Reshaping a minibinder against a bacterial nucleotidyltransferase substrate binding protein-like protein

The target was a bacterial protein, possibly a single domain, described as resembling a nucleotidyltransferase substrate binding protein. Its site was a mostly helical surface, with a hydrophobic patch bordered by charged side chains.

Target sequence: MPERDEANLLALLDAARRIRRYVSEVSSADEFGSNELVFDATLMNLVVVGEMVSRLTPELRTQHPEIDWQRVKDMRNLIAHDYLGIDAEEVWQICQSDVPLLEAQLEAILRQVQAHKQ

Starting minibinder, 84 residues: SSEELERFLEEAEHVLETVPPETEDVADMQALVVRALIARREAASFASPAQAERLREVSRRLFARYLEVLDAVDEEEARRGRGQ

Here is the predicted structure of the unmutated complex.
């Protein structure tokens, strides 16, 4: 695995973990949408996730078809094109399901990388 | 600190007022957005209501600008792909 792919995977994992931490400060979609700091920080980190996917090599993405790379990019594009019209309930659902799944998948990939170095 | 916050706000406002989105570096904008989010959390312990409002507004403007810069990069890449 190229060294830059590992760095970008670590950045993705960090962003996914930050999203989960911020979202844990609220307990409903309504609370999520009304807490401006949590909402803005979550959106920024979703954009980072999509941006880091773009920096991964096509080879890495092909090796890991278990991750829906297009869906991850779509999350970033949703925010980038319509920030003011974002549906807080939709983002909340992404944070409750897609983000924890992505986090687990990234952890598994990074464990494989660590095992090959030893 | 309040002094560090003031310097950041002046820097960020300067960027927002004087630098065109199409000339911005994506990484530079991302760093500014991150610094603003960190400042919003830290400032909760010391900022006046006026400082907090100014910081919140700057933070929102930086994020909107970051999204504009990303769109400009995506459009340029699409043009290059078609021009090949």
């Amino acid at each position: 695995m190229p060294e830059r792919d590992e760095a970008n995977l670590l950045a993705l994992l960090d962003a996914a973990r930050r999203i989960r931490r911020y979202v844990s400060e609220v307990s409903s979609a309504d609370e999520f949408g009304s807490n401006e700091l949590v909402f803005d920080a979550t959106l920024m980190n979703l954009v980072v996730v999509g941006e880091m996917v773009s920096r991964l090599t096509p080879e890495l993405r092909t090796q890991h078809p278990e991750i829906d790379w297009q869906r991850v990019k779509d999350m970033r594009n949703l925010i980038a094109h319509d920030y003011l019209g974002i549906d807080a309930e939709e983002v909340w659902q992404i944070c409750q399901s897609d983000v924890p799944l992505l986090e687990a998948q990234l952890e598994a990939i990074l464990r494989q990388v660590q095992a090959h170095k030893q | 600190s309040s002094e560090e916050l003031e310097r950041f706000l002046e820097e960020a406002e300067h960027v927002l007022e004087t630098v065109p989105p199409e000339t911005e570096d994506v990484a530079d904008m991302q760093a500014l957005v991150v610094r603003a989010l960190i400042a919003r959390r830290e400032a909760a312990s010391f900022a006046s209501p006026a400082q907090a409002e100014r910081l919140r507004e700057v933070s929102r403007r930086l994020f909107a600008r970051y999204l504009e810069v990303l769109d400009a990069v995506d459009e340029e890449e699409a043009r290059r792909g078609r021009g090949q």

Every structure and binding outcome here was a computed prediction, with no experimental measurement behind it.

The binder met the site with its second and third helices. From helix 2, Gln30, Val33, Val34 and Leu37 gathered around target Met44. From helix 3, Phe63 lay against target Leu43, Met44, Val47, Ile79 and Tyr83, with binder Tyr66 and Leu67 alongside. Binder Arg40, Arg56 and Asp74 formed salt bridges with target Asp40, Glu36 and Arg76, respectively. Each new design was built from the best design so far and compared with it.

The first design changed Ala27 to Asp and Arg41 to Lys, both in helix 2, and the predicted binding verdict was an improvement. Ala27 had made no lasting contact, whereas Asp27 formed a salt bridge with target Arg55. Arg41 had sat near the like charge of target Arg21, while Lys41 only grazed target Leu37. Added attraction, reduced repulsion or both could have helped, and both replacements were carried forward.

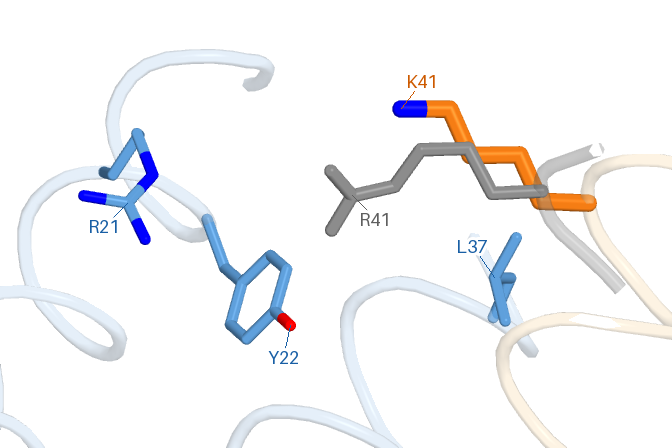
Binder Arg41 to Lys, with the old side chain in gray, the new one in orange, and target Arg21, Tyr22 and Leu37 in blue. Dashes in these pictures mark polar contacts in a single prediction; the text counts only contacts that most of the models share.

Once Gln30 to Phe was in helix 2, predicted affinity was far lower. Glutamine had rested against target Met44 and Val48, but the variant could not be placed reliably on the target. A rigid ring may have been too bulky there, despite the hydrophobic neighbors. Gln30 stayed.

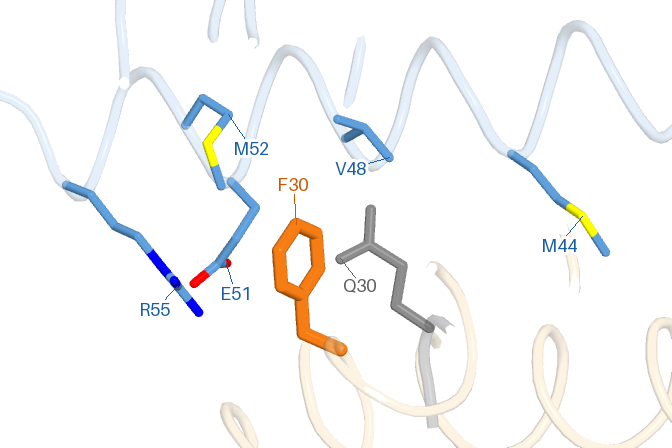
Binder Gln30 to Phe, near target Met44, Val48 and Met52.

Phe63 to His with Tyr66 to Val, in helix 3, was predicted to strongly disfavor complex formation. Phe63 had covered the hydrophobic patch and Tyr66 had touched target Val47; no dependable bound structure emerged without them. A more polar ring and a shorter side chain probably buried less of this surface. Neither was kept.

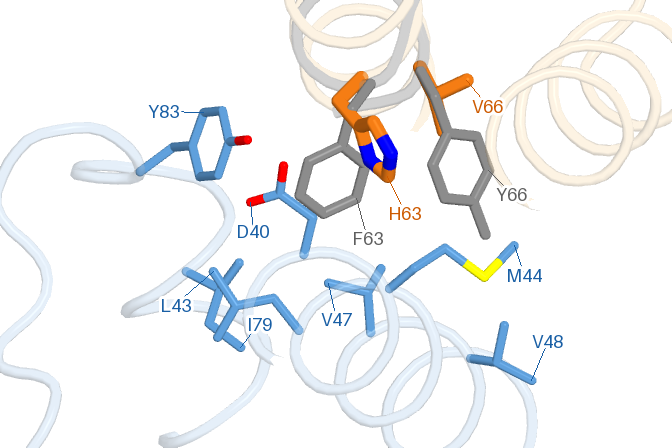
Binder Phe63 to His and Tyr66 to Val, overlaid on the earlier pose beside target Met44, Val47 and Tyr83.

For Arg60 to Glu in helix 3, the computed verdict was much worse binding. In the best design so far, Arg60 formed a salt bridge with target Asp40. The variant's placement was uncertain, but reversing the charge plausibly turned attraction into repulsion. Arginine was retained.

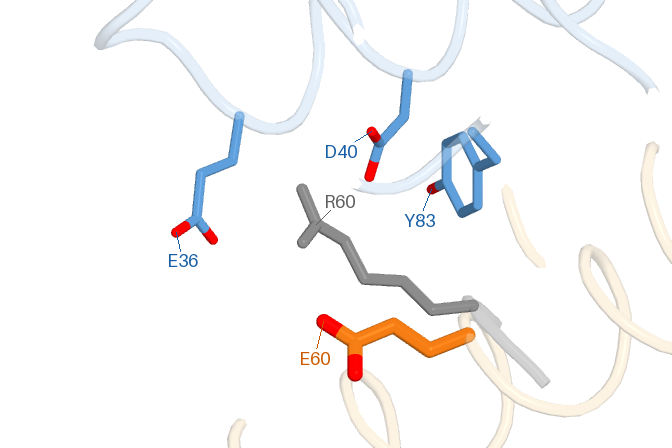
Binder Arg60 to Glu, overlaid on the earlier pose beside target Glu36, Asp40 and Tyr83.

With Asp27 to Asn and Arg40 to Ile in helix 2, modelled affinity was lower. Asn27 offered target Arg55 a hydrogen bond in place of a salt bridge, and Ile40 still touched target Leu37 but could not pair with target Asp40. The binder shifted, its Gln30 and Val34 leaving target Met44 as contacts formed with target Tyr22, Asn45 and Val48. These apparently did not make up for the losses, and the design was dropped.

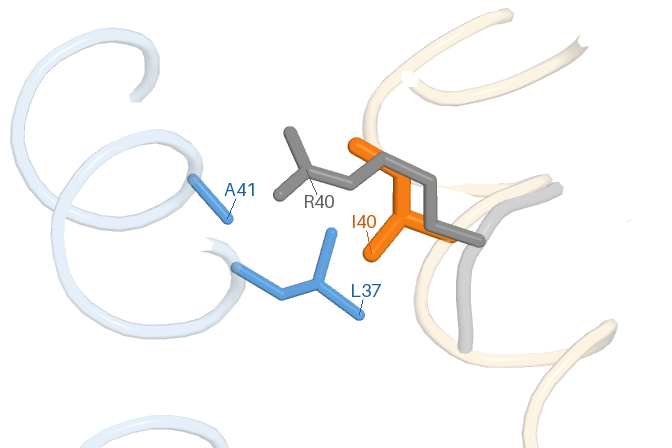
Binder Arg40 to Ile near target Leu37 and Ala41, with the old binder overlaid on the new pose.

Arg40 to Lys alone was expected to greatly disfavor complex formation. Lysine preserved the contacts with target Leu37 and Asp40 and even added a salt bridge to target Glu36. Elsewhere, however, binder Arg60 lost its bridge to target Asp40, and binder Leu67 left target Ala80 and Tyr83. Those losses may explain the result, a reason to inspect the whole interface even after a conservative replacement. Arg40 stayed.

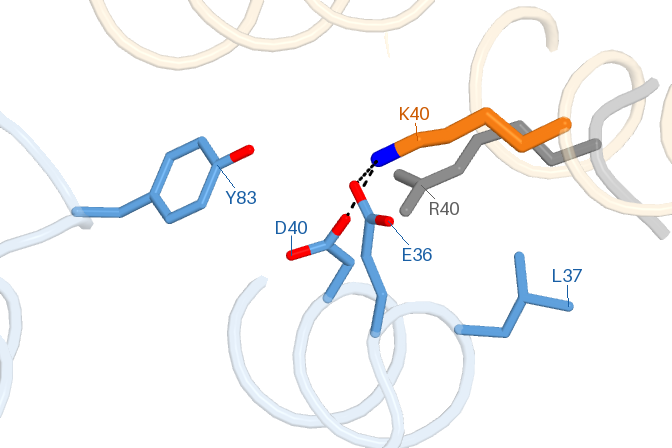
Binder Arg40 to Lys, near target Glu36, Leu37 and Asp40.

The verdict on Phe63 to Leu was a large decline in predicted binding. The ring had touched target Leu43, Met44, Val47 and Tyr83, whereas leucine yielded no trustworthy arrangement and was discarded. Hydrophobic character alone seemed insufficient, perhaps because spanning these residues took a broad, flat side chain.

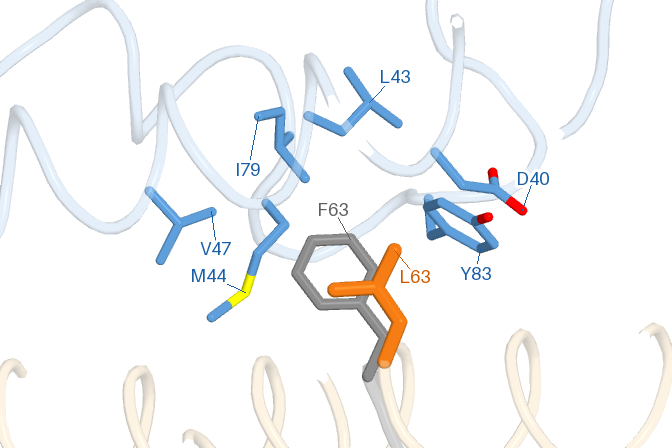
Binder Phe63 to Leu, among target Leu43, Met44, Val47 and Tyr83.

Once Arg60 to Ile and Phe63 to Met were in the sequence, computed affinity was lower. Ile60 gave up the salt bridge to target Asp40 and only brushed target Tyr83. Met63 reached target Met44 and Tyr83 but missed Leu43 and Val47. Either loss could have mattered, and neither replacement was kept.

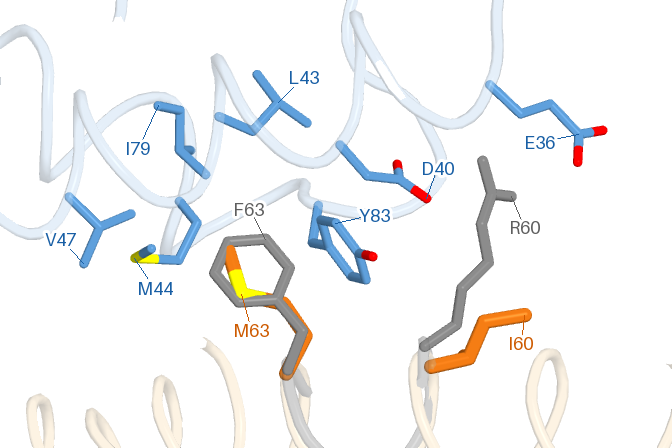
Binder Arg60 to Ile and Phe63 to Met, near target Asp40, Met44 and Tyr83.

Phe63 to Arg with Leu70 to Phe was predicted to sharply disfavor complex formation. Leu70, further along helix 3, had lain against target Glu51 and Arg76. The variant had no well-defined binding mode and was set aside. Putting a charge where Phe63 had covered hydrophobic surface was a plausible cost, although the larger residue at 70 could also have contributed.

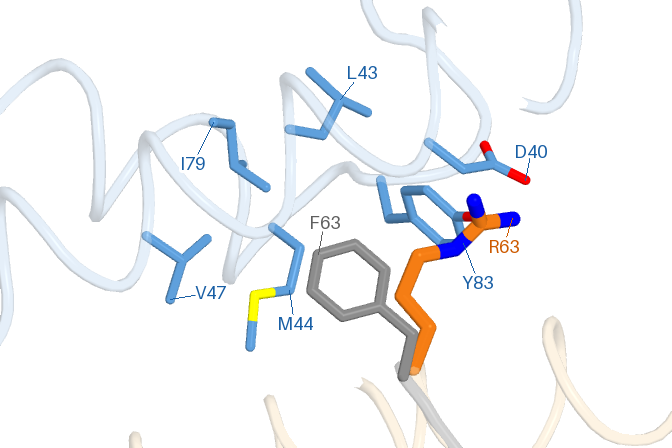
Binder Phe63 to Arg, overlaid on the earlier pose beside target Leu43, Met44 and Val47.

For Lys41 to Ala with Phe63 to Leu, the modelled verdict was far weaker binding. No reliable complex emerged. Lys41 had made only glancing contact with target Leu37, and Leu63 had already fared badly alone, so losing the ring was the likelier cause. Both were dropped.

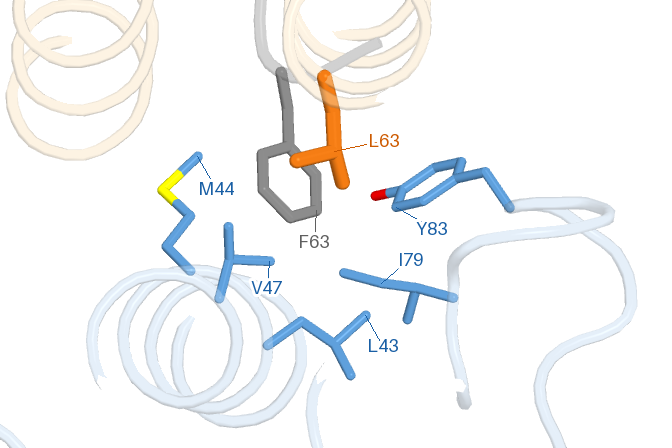
Binder Phe63 to Leu, beside target Met44, Val47, Ile79 and Tyr83.

Once Ser59 to Tyr was in helix 3, predicted affinity was higher. Serine had had no stable partner, while tyrosine lay against target Asp40 and hydrogen-bonded to its backbone. Binder Tyr66 also gained target Met44, although binder Val34 and Leu67 lost target Met44 and Tyr83, respectively. The larger side chain probably helped by spanning a gap that serine could not. This became the best design so far.

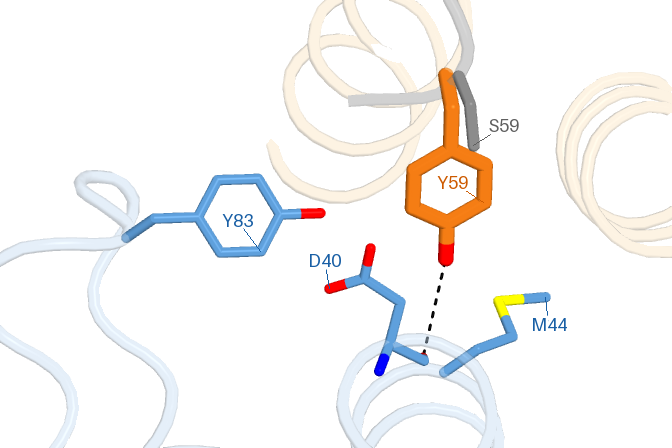
Binder Ser59 to Tyr, near target Asp40, Met44 and Tyr83.

Gln30 to Met with Arg60 to Trp was expected to disfavor complex formation. Met30 kept target Val48 but traded Met44 for Met52. Arg60 had by then settled against target Tyr83, and tryptophan merely skimmed that residue and target Glu36 and Asp40. Binder Phe63 also lost target Leu43. Extra bulk apparently brought no closer fit, and the pair was discarded.

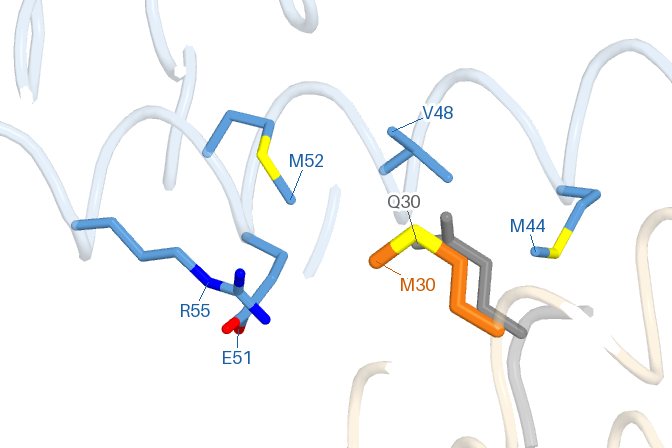
Binder Gln30 to Met, near target Met44, Val48 and Met52.

The computed verdict for Leu67 to Glu in helix 3 was much poorer binding. Leucine had been touching target Val47 and His81, and the variant could not be positioned with confidence. Stripping water from a carboxylate at the edge of the hydrophobic patch was probably costly. Leu67 remained.

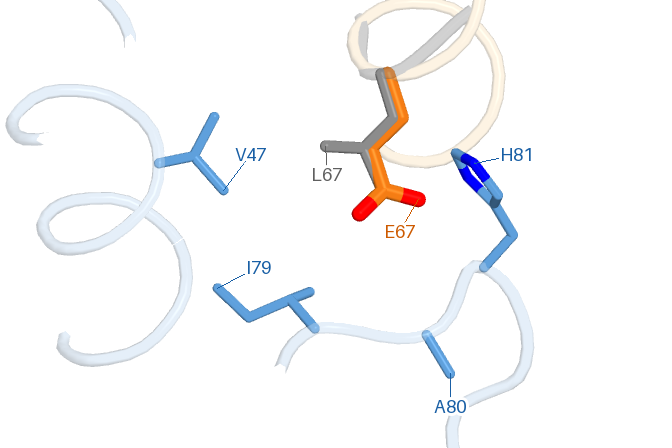
Binder Leu67 to Glu, overlaid on the earlier pose beside target Val47, Ala80 and His81.

With Gln30 to Leu and Asp74 to Glu in the sequence, predicted affinity was about unchanged. Leu30 touched target Met44 and Val48 as glutamine had, and Glu74 in helix 3 preserved the salt bridge to target Arg76. Target Met44 gained binder Val34 but lost binder Val33, Leu37 and Tyr66. Each replacement seemed to do its predecessor's job, and neither was carried forward.

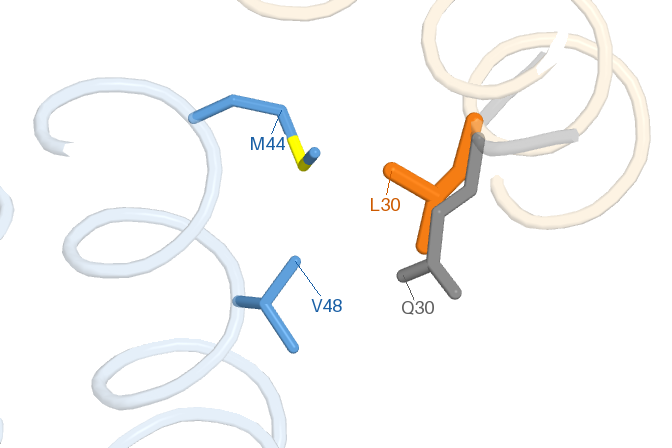
Binder Gln30 to Leu, beside target Met44 and Val48.

Arg40 to Phe with Lys41 to Arg was predicted to heavily disfavor complex formation. Phe40 kept target Leu37 but lost the salt bridge to target Asp40, while Arg41 moved from target Leu37 to Tyr22. Binder Tyr59 and Phe63 gained contacts, but binder Gln30 and Leu37 left target Met44, and binder Arg56 parted from target Glu36. Poorer charge pairing was a likely contributor, and the design was dropped.

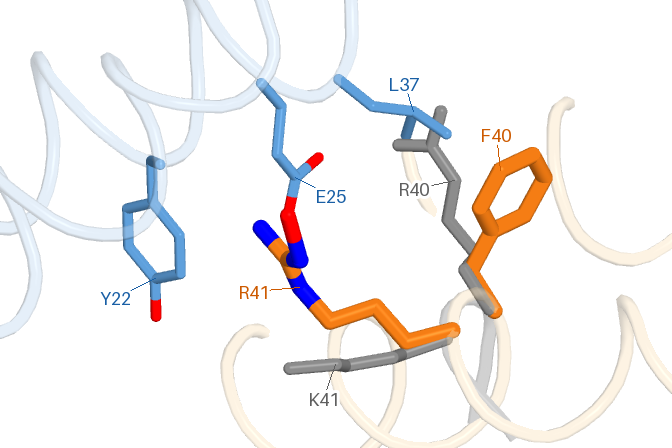
Binder Arg40 to Phe and Lys41 to Arg near target Tyr22, Glu25 and Leu37, with the old binder overlaid on the new pose.

For Phe63 to Tyr, the modelled verdict was worse binding. Tyrosine held on to target Met44 and Tyr83 but lost Leu43, Val47 and Ile79. Its added hydroxyl may have kept the ring from settling among those nonpolar side chains. Phe63 stayed.

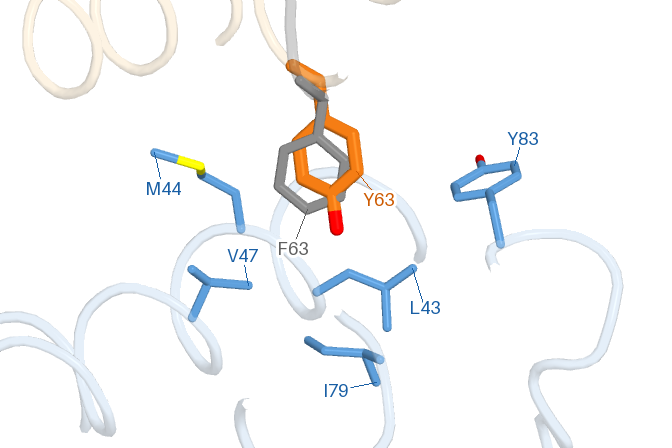
Binder Phe63 to Tyr, among target Leu43, Met44, Val47, Ile79 and Tyr83.

Once Val26 to Pro, Lys41 to Arg and Ala44 to Pro were in helix 2, and Asp71 to Leu in helix 3, computed affinity was higher. Arg41 kept target Leu37 and added a salt bridge to target Glu25. Leu71 exchanged a salt bridge with target Arg76 and a hydrogen bond to target His81 for packing against target Ala80 and His81. Binder Leu67 gained target Ile79 and Tyr83, while binder Tyr59 lost its hydrogen bond and binder Leu70 left target Arg76.

Val26 had only grazed target Glu51 and Arg55, and neither Ala44 nor the prolines made steady contact, so contacts did not explain any effect of the prolines. The new charge pair and wider hydrophobic coverage were plausible benefits, but no replacement could be credited alone. All four were carried forward.

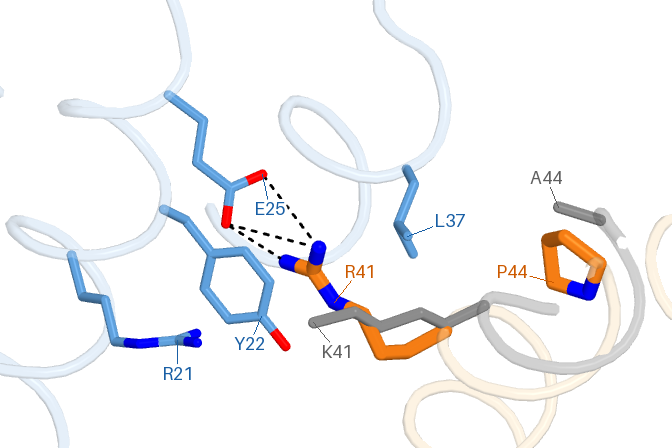
Binder Lys41 to Arg and Ala44 to Pro, with target Arg21, Tyr22, Glu25 and Leu37.

Gln30 to Leu with Tyr59 to Asn was expected to strongly disfavor complex formation. Leu30 touched target Val48 but not Met44, and Asn59 lost the contact with target Asp40. Binder Arg60 regained its bridge to that aspartate, but binder Tyr66 and Leu67 left target Met44 and Ile79, respectively. Because Leu30 had been tolerated earlier, losing tyrosine seemed the likelier cause, though the backgrounds differed. Neither replacement was kept.

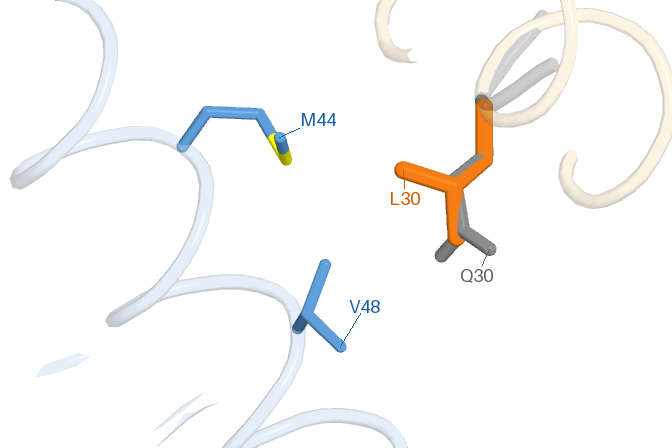
Binder Gln30 to Leu, near target Met44 and Val48.

The best design overall carried Val26 to Pro, Ala27 to Asp, Ala44 to Pro, Ser59 to Tyr and Asp71 to Leu, with position 41 back at its original arginine. It was predicted to bind far better than the starting design, through a confidently modelled interface.

Final sequence: SSEELERFLEEAEHVLETVPPETEDPDDMQALVVRALIARREAPSFASPAQAERLREVYRRLFARYLEVLLAVDEEEARRGRGQ

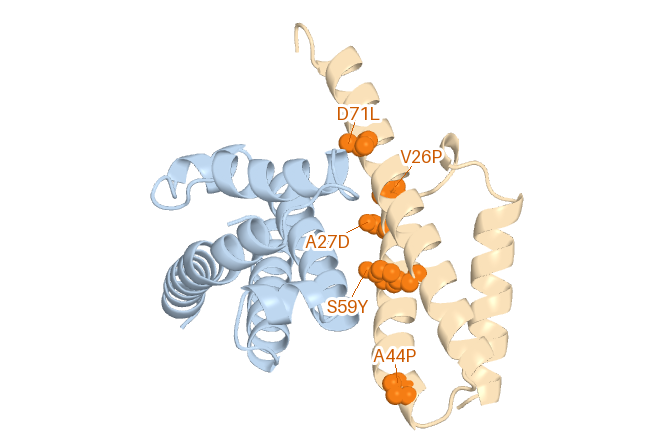
The final complex, with the target in pale blue, the binder in pale orange, and side chains that differ from the start as orange spheres.

Taken together, the predictions favored a binder that covered the hydrophobic patch around target Met44 and Val47. Binder Phe63 was central, supported by Val33, Leu37, Tyr66 and Leu67. Tyrosine at 59 extended the interface over target Asp40, and the best design placed Leu71 against target Ala80 and His81. Position 30 suited glutamine and accepted leucine in one combination.

Around the patch, the predictions favored complementary charges: binder Asp27 facing target Arg55, binder Arg40 facing target Asp40, binder Arg41 facing target Glu25, and an acidic residue at 74 facing target Arg76. The support for positions 27, 41, 71 and 74 came only from combined replacements. The changes to avoid were replacing Phe63 or Arg40, even with close relatives, putting phenylalanine at 30, and introducing a negative charge at 60 or 67.